# Fitting a helical minibinder to a LytTR family regulator

A tyrosine on one of the target's helices lies in the middle of this binding site, where both helices of a 73-residue minibinder reach it. The target is a LytTR family transcriptional regulator from Oscillospiraceae, or possibly one domain of it.

Target sequence: MDQLRIGFCSGECLTASAVADALDRVLEKHSYSSARGDGLVEALRAAIETYLRPFHHQRAVKRVVVSTQKELISVPVITIRYFESSGHQQLMYLEDRQEPVPISSKMQKLETELASEGFLRIHQGYLVNGFFVDRIGSGAVLMTGGERLPVSRSKRPALKSRCLALRREYGDILL

Starting binder: EVEQYIEFSRLLIRILERHERVLERRLEAYRRSGEGYESEEEAERDRRRLRQVRWYLRILRFMLEILEEIAAQ

Predicted complex (target, then binder):
């Protein structure tokens, strides 16, 4: 009766039984025991339930389709650091590439499609992934890669409320 | 399926490890020279963030081990 609540797509990936069995085997490997009244074990069980909530499941599988000059490409949302306007196109900066990918998708369309995924429009020329933001100052955002990106004055009020929303979703690790 | 969650967990760990390094460097510079923060309150906020990042990394590494155990079946 005391099974993990699983809020992701059906069946084949993760069942409550498979997760419970795997958890038991991993705990045994690390010699954890609830008999010692170990608060760490209970914290780990609670964290597993939180991680498996439907919101985190969606983020694990979410991809966005963007247009390049040649083709449509599907990109894991979590790998996107930010978008930058560059002349007639946008540049998409990815975590696993040094060179940005030129895309023809429009900034406002990207902003709309990624609004629920923790992206922040800090400037008419920048749309950033909140996961990669280290610090937000009065006129700039510092990214974890060292980039310092400008914040337009008109974007500051909405940015503050969006940052608070991100903190609710991911705890205090962001911003 | 399970592989998607494994890839997601690995990506998130990599991202948070970068956060950890940035916070560690900033707090170390502050400890050595007093640079990087305008007040002790700002530094203490970043110390809390660093503790939270480290806790989430512990959780994610544990989750990755669970996912890998499932995939091994």
């Amino acid at each position: 009766m005391d099974q993990l609540r699983i809020g992701f797509c059906s069946g084949e990936c993760l069942t409550a039984s498979a997760v419970a069995d795997a958890l038991d085997r991993v705990l045994e490997k690390h010699s954890y025991s609830s008999a010692r009244g170990d608060g760490l074990v209970e914290a780990l069980r609670a964290a597993i339930e939180t991680y498996l909530r439907p919101f985190h499941h969606q983020r694990a599988v979410k991809r966005v389709v963007v247009s390049t000059q040649k083709e449509l490409i599907s990109v894991p949302v979590i790998t996107i650091r930010y978008f930058e306007s560059s002349g007639h196109q946008q540049l998409m900066y990815l975590e696993d590439r040094q060179e940005p990918v030129p895309i023809s998708s429009k900034m406002q369309k990207l902003e709309t499609e990624l609004a629920s995924e923790g992206f922040l429009r800090i400037h008419q020329g920048y749309l950033v992934n909140g996961f990669f933001v280290d610090r937000i100052g009065s006129g700039a955002v510092l990214m974890t890669g060292g980039e310092r990106l400008p914040v337009s004055r008109s974007k500051r009020p909405a940015l503050k409320s969006r940052c608070l929303a991100l903190r609710r979703e991911y705890g205090d690790i962001l911003l | 399926e399970v592989e998607q969650y494994i890839e997601f967990s690995r990506l998130l760990i990599r991202i948070l490890e970068r956060h950890e390094r940035v916070l560690e460097r900033r707090l170390e510079a502050y400890r050595r020279s007093g640079e990087g923060y305008e007040s002790e309150e700002e530094a203490e906020r970043d110390r809390r963030r660093l503790r939270q990042v480290r806790w989430y990394l512990r959780i994610l590494r544990f989750m990755l081990e669970i996912l890998e155990e499932i995939a091994a079946q």

That tyrosine is the target's Y51. Every mutation below was made in the binder, and each mutant was built on the running best, the top design at that point. All structures and effects on binding were computational predictions, not measurements.

## Mutant 1: F8M, H19W, V22K, I70L

On binder helix 1, F8 lay against the target's Y51, A60 and I78, H19 hydrogen-bonded to the target's F131 backbone, and V22 touched the target's T144. On helix 2, I70 met the target's L14, A18, V19 and A22.

Predicted binding went down relative to the starting design, which stayed the running best. The mutant could not be placed reliably on the target, and no single mutation could be blamed.

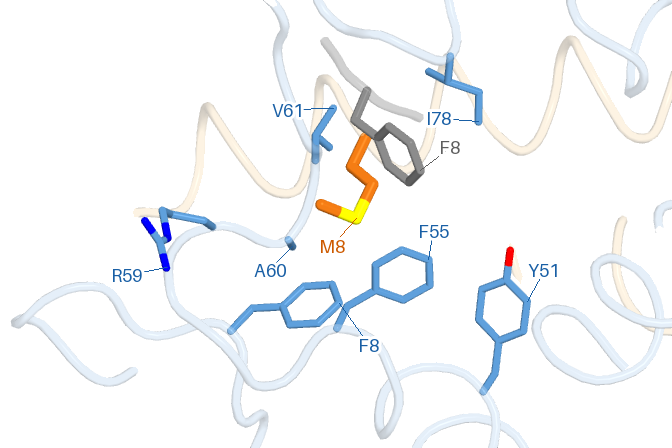
F8M near the target's Y51, A60 and I78, with the old side chain gray, the new one orange and target residues blue. Throughout, dashed lines are the polar contacts of just the one model drawn; some don't hold up in repeat predictions, and the text doesn't count them.

## Mutant 2: F8Y

Here the binder's F8, whose ring contacted the target's Y51, A60 and I78, received a hydroxyl group.

When F8Y was introduced, predicted binding improved greatly, and this became the running best. The tyrosine kept the target's Y51 and A60, reached R59 and hydrogen-bonded to H56. It probably suited this partly polar pocket by offering both a ring and a hydrogen-bonding tip.

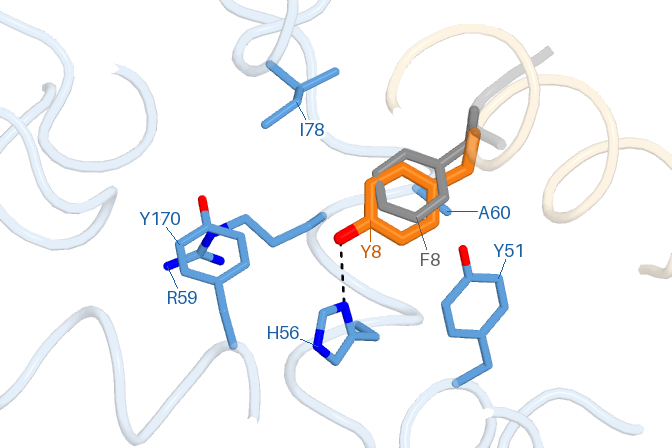
F8Y among the target's Y51, H56, R59 and A60.

## Mutant 3: Y56N

Y56, on binder helix 2, lay along the target's C-terminal tail, touching I173 and L175 and hydrogen-bonding to the D172 backbone.

Set against the running best, the Y56N variant was predicted to bind better and was carried forward. The asparagine contacted the target's I173 and L174 and hydrogen-bonded to the L175 backbone. A short amide may fit an exposed main chain more comfortably than a large ring does.

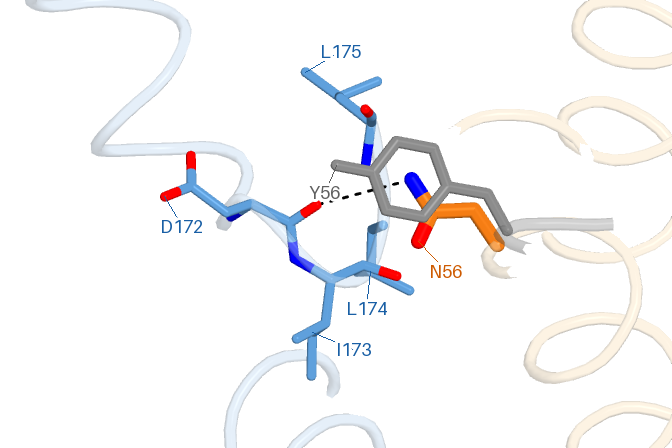
Y56N beside the target's tail, D172 to L175.

## Mutant 4: L12Y

L12, on binder helix 1, rested against the target's aromatic Y51 and F131.

The change to tyrosine loosened the binder's predicted hold and was dropped. The new ring added contact with the target's I78 and a hydrogen bond to H56, while the binder's N56 lost its packing against the target's L174. The extra bulk may have disturbed the tail, so added contacts did not guarantee a gain.

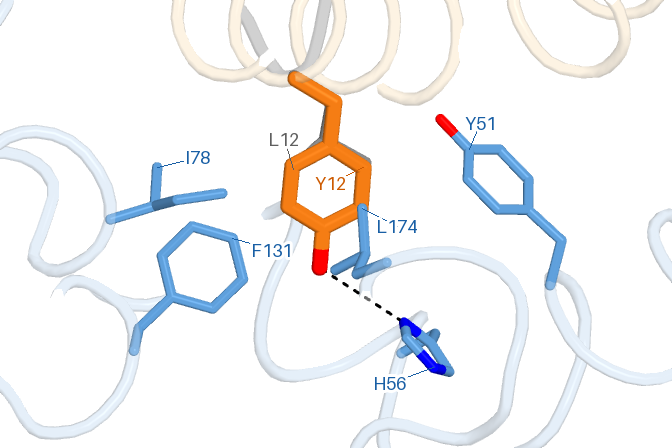
L12Y with the target's Y51, H56, I78, F131 and L174.

## Mutant 5: V22Q

The binder's V22 now sat against G145 and G146 in the target.

With V22Q, computed binding fell, and valine stayed. Glutamine hydrogen-bonded to the target's G145 backbone but gave up the packing. Glycines have no side chain, and a compact nonpolar group probably covers them better than a flexible polar one.

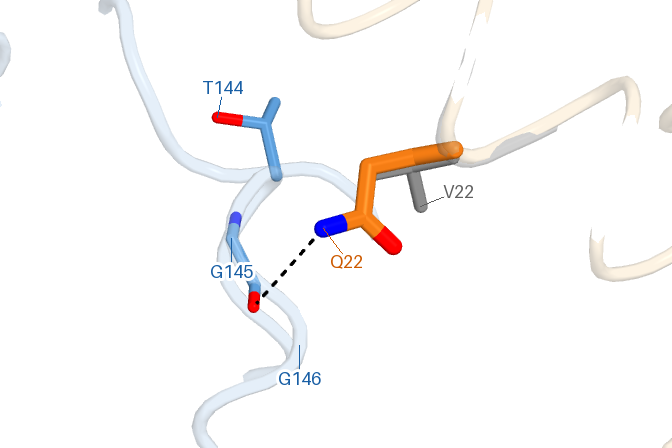
V22Q next to the target's T144, G145 and G146.

## Mutant 6: Q4D, L11F, W55F, I59K

On binder helix 1, Q4 touched the target's V61, and L11 its I78 and T79. On helix 2, W55 covered the target's G39, L40 and A43, and I59 met its A43 and L44.

Introducing all four improved predicted binding, giving a new running best. The binder's D4 kept its contact, F11 extended to the target's P76, and the smaller F55 retained the target's L40 and A43. The binder's K59 preserved the isoleucine's contacts and added a hydrogen bond to the target's D172 backbone. Lysine can pack with its carbon chain while bonding through its amine, but the credit could not be divided among the four.

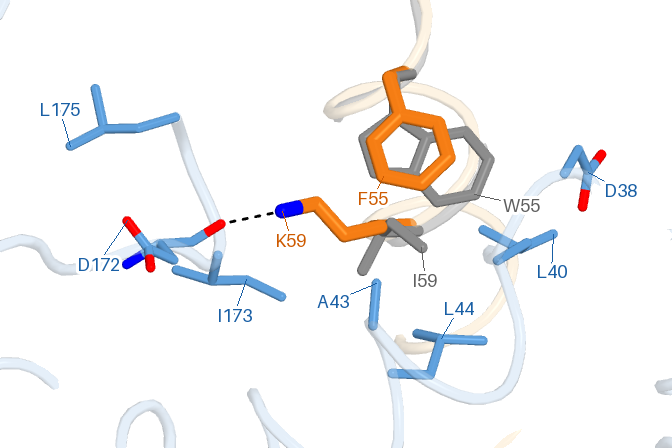
I59K and W55F near the target's L40, A43, L44 and D172.

## Mutant 7: E1Q

E1, at the binder's N-terminus, only grazed the target's H57.

In predicted binding, the E1Q variant was indistinguishable from the running best, and it was not adopted. Glutamine settled against the target's H57, but a contact from a chain end probably counts for little.

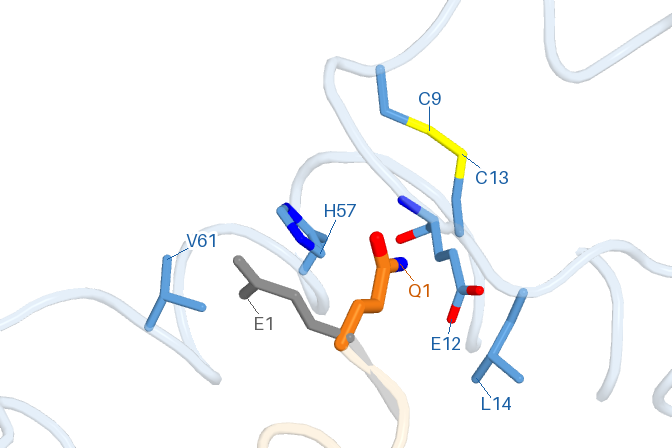
E1Q near the target's L14, H57 and V61.

## Mutant 8: K59R

The binder's K59 lay across the target's A43 and L44 and bonded to its D172 backbone.

Switching to arginine made the modelled hold looser, so lysine remained. Arginine formed a salt bridge with the target's D172 but lost both the packing and the backbone bond. The binder's F55 also left the target's L40. Fit apparently mattered more here than pairing charges.

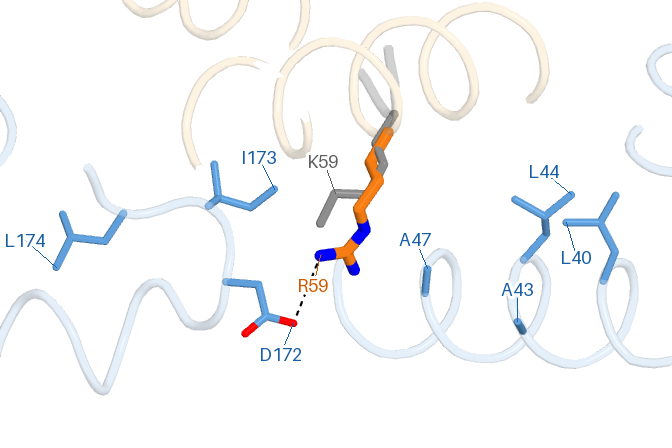
K59R with the target's A43, L44 and D172.

## Mutant 9: D46E, F62W, E65K, Q73Y

The binder's D46 formed a salt bridge with the target's R135, and F62 nestled among the target's V26, Y32, L40 and L44. The binder's E65 hydrogen-bonded to the target's H30, while Q73 brushed the target's R25.

Predicted binding dropped sharply, and the set was discarded. No dependable binding arrangement emerged. Crowding by tryptophan, or a reversed charge near the target's K29 and H30, could have contributed, but neither was tested alone.

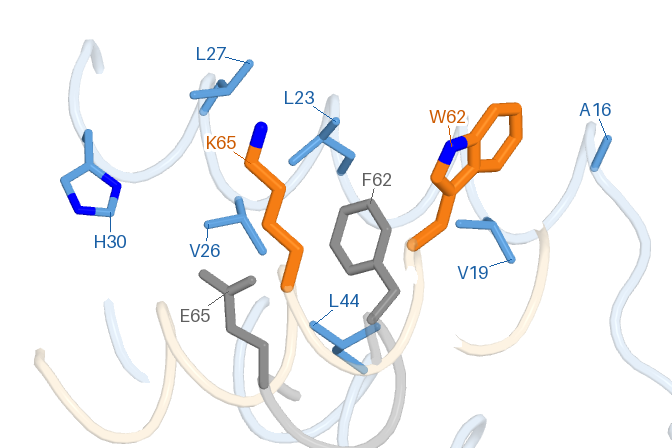
F62W and E65K near the target's L23, V26, H30 and L44.

## Mutant 10: Y8R

The binder's Y8 contacted the target's Y51, R59, A60 and I78 and hydrogen-bonded to its H56.

When Y8R was introduced, predicted binding weakened greatly, and tyrosine was kept. Arginine retained only the target's Y51 and A60. Losing the ring and the hydrogen bond, and bringing positive charge near the target's R59, probably explained the decline.

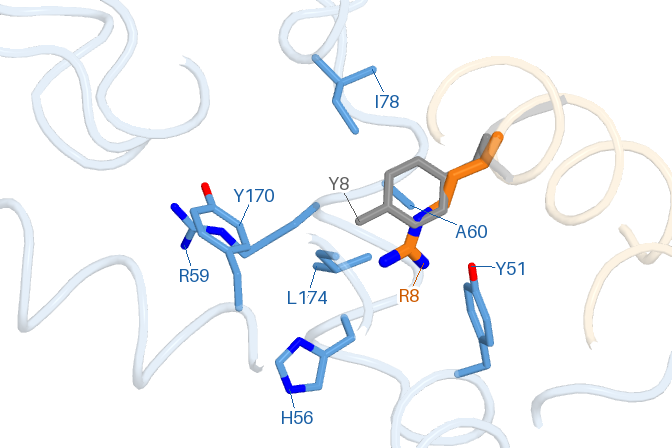
Y8R among the target's Y51, H56, R59, A60 and I78.

## Mutant 11: L60P

L60, within binder helix 2, leaned on the target's Y51.

The L60P variant was computed to be far inferior to the running best and was set aside. Proline scarcely reached the target's Y51. It also cannot donate a helical backbone hydrogen bond, so it may have distorted the helix.

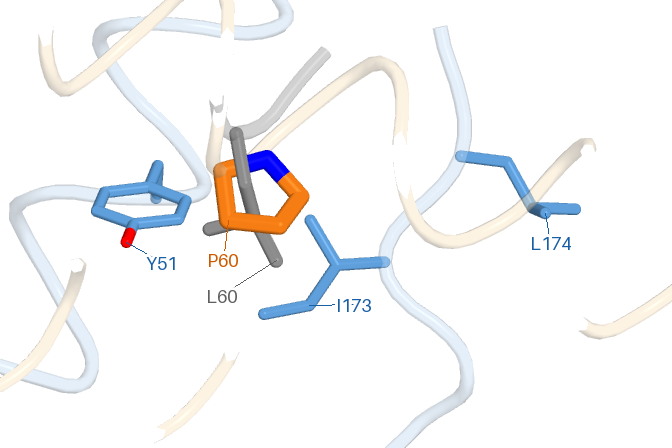
L60P beside the target's Y51, I173 and L174.

## Mutant 12: N56R

In the running best, the binder's N56 touched the target's L174 and hydrogen-bonded to that residue's backbone.

The change to arginine left the predicted hold much looser, and asparagine stayed. Contact with the target's L174 survived, but the hydrogen bond did not. Like the original tyrosine, arginine may have been too large to fit the tail well.

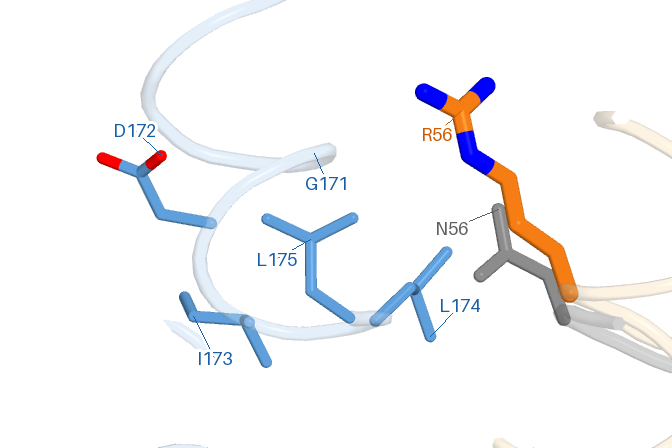
N56R along the target's G171 to L175.

## Mutant 13: F11S, E42H, N56K, L67F

The binder's F11 covered the target's P76, I78 and T79, and N56 held the target's L174. The binder's E42 and L67 only skimmed the target's R135 and Y51, respectively.

With these four, predicted binding was far down, and none was retained. The complex could not be modelled with confidence. Serine removed a hydrophobic surface and lysine lengthened position 56, but their separate effects remained unknown.

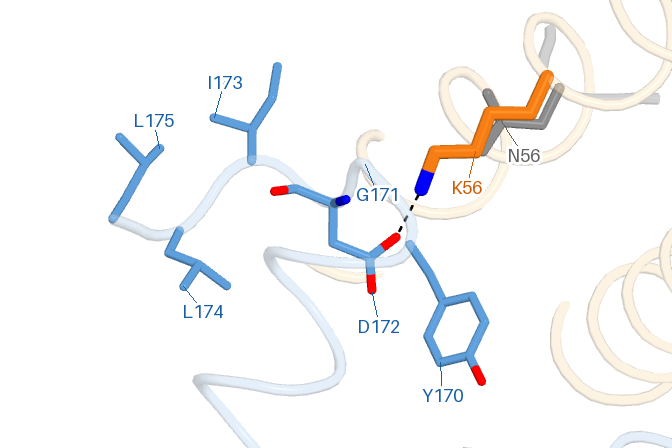
N56K beside the target's Y170 to L175.

## Mutant 14: D4R, Y5L, H19R, F55Y

The binder's D4 touched the target's V61, while Y5 contacted the target's L14, L52 and H57 and bonded to its Y51 backbone. The binder's H19 hydrogen-bonded to the target's D134, and F55 lay on the target's L40 and A43.

Introducing the group greatly weakened predicted binding, so the running best stood. With no trustworthy model of the complex, contacts could not explain the loss.

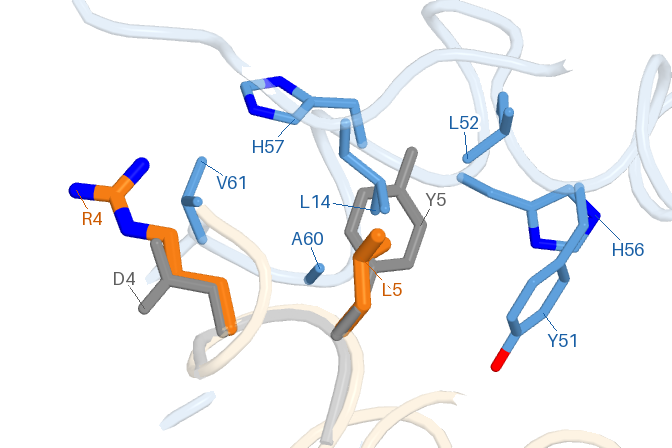
Y5L and D4R, laid onto the earlier design's pose, near the target's L14, Y51, H57 and V61.

## Mutant 15: I15R

I15, on binder helix 1, sat against the target's E95, F131 and F132.

Compared with the running best, I15R was predicted to bind far worse and was rejected. Arginine stayed by both phenylalanines and bonded to the target's F131 backbone, but formed no salt bridge with its E95. An unpaired charge on this aromatic patch was probably costly.

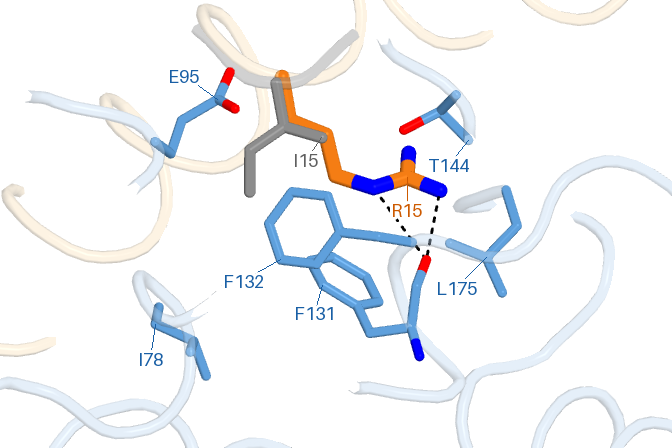
I15R with the target's E95, F131 and F132.

## Mutant 16: E69A

E69, late in binder helix 2, formed salt bridges with the target's R25 and K29 and touched its A22 and V26.

Trimming it to alanine loosened the computed hold greatly, so glutamate was kept. Alanine made no stable contact and the binder shifted, with its distant D4 leaving the target's V61. The salt bridges probably helped fix the whole binder's position.

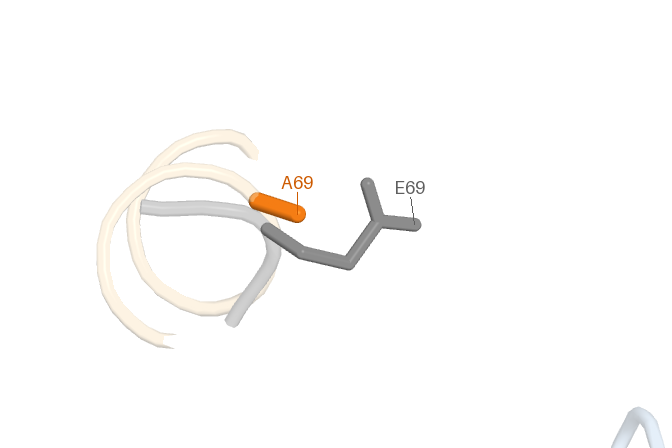
E69A, with the old binder laid onto the new pose and no target residue close enough to draw.

## Mutant 17: Y5F

The binder's Y5 contacted the target's L14, Y51, L52 and H57 and hydrogen-bonded to the Y51 backbone.

With Y5F, predicted binding went down, and tyrosine remained. The ring stayed by the target's Y51, L52 and H57 and reached H56, but lost L14 and the hydrogen bond. Since only the hydroxyl was removed, it likely helped seat the ring.

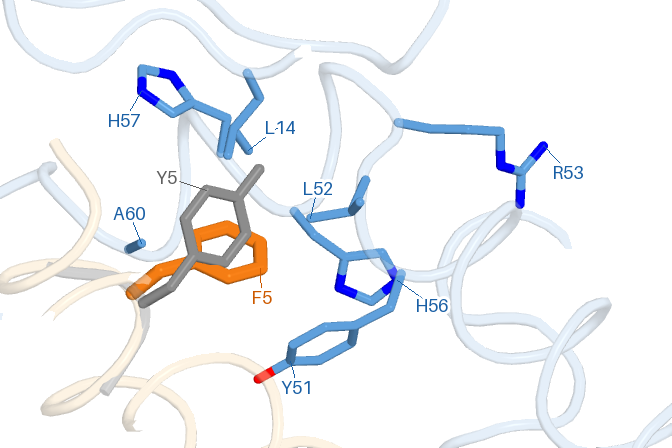
Y5F among the target's L14, Y51, L52, H56 and H57.

## Mutant 18: L12I, R14I, D46V, Q73D

The binder's L12 touched the target's Y51, I78 and F131, and D46 paired with the target's R135. The binder's R14 grazed the target's E95 and D96, and Q73 the target's R25.

When these were introduced, predicted binding weakened greatly, and all were dropped. The binder's I12 kept only the target's F131, I14 remained marginal, and V46 made no lasting contact. A new salt bridge from the binder's D73 to the target's R25 apparently did not compensate, though no mutation was isolated.

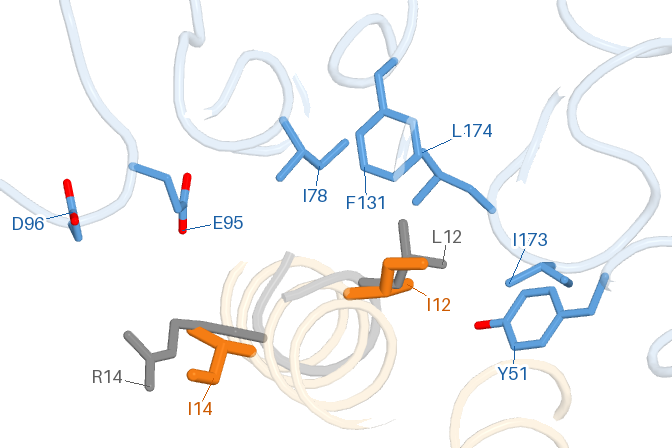
L12I and R14I near the target's Y51, I78, E95 and F131.

## The overall best design

Mutant 6, carrying Q4D, F8Y, L11F, W55F, Y56N and I59K, was the overall best. It was predicted to bind far better than the start, with a confidently modelled interface.

Final binder: EVEDYIEYSRFLIRILERHERVLERRLEAYRRSGEGYESEEEAERDRRRLRQVRFNLRKLRFMLEILEEIAAQ

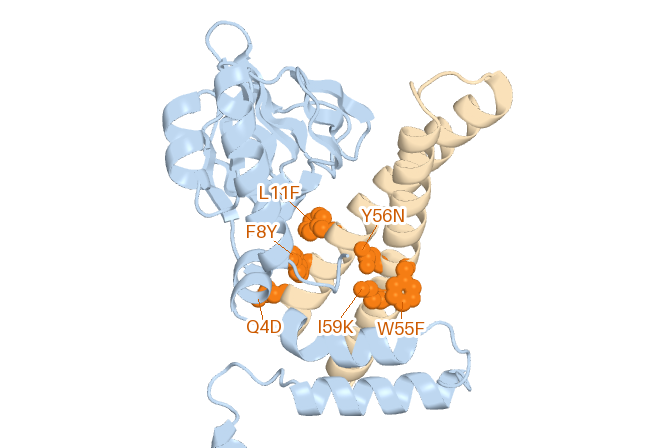
The whole final complex, with the target pale blue, the binder pale orange and side chains that differ from the start as orange spheres.

## What this target wants

Around the target's Y51 and H56, the predictions favored tyrosines at binder positions 5 and 8, each supplying a ring and a hydrogen bond. They favored nonpolar side chains at binder positions 12, 15, 22 and 60, facing the target's Y51, F131, F132 and G145.

At the target's tail, they favored a short asparagine at binder position 56 and lysine over arginine at 59, both bonding to the backbone. Opposite the target's R25 and K29, they favored glutamate at 69. The binder's F11, F55, F62, M63, I66 and I70 supplied further hydrophobic contact, although none was tested alone.

The predictions argued against arginine at binder positions 8, 15, 56 and 59, tyrosine at 12, glutamine at 22 and proline at 60. A new hydrogen bond or salt bridge tended not to pay when it displaced existing packing.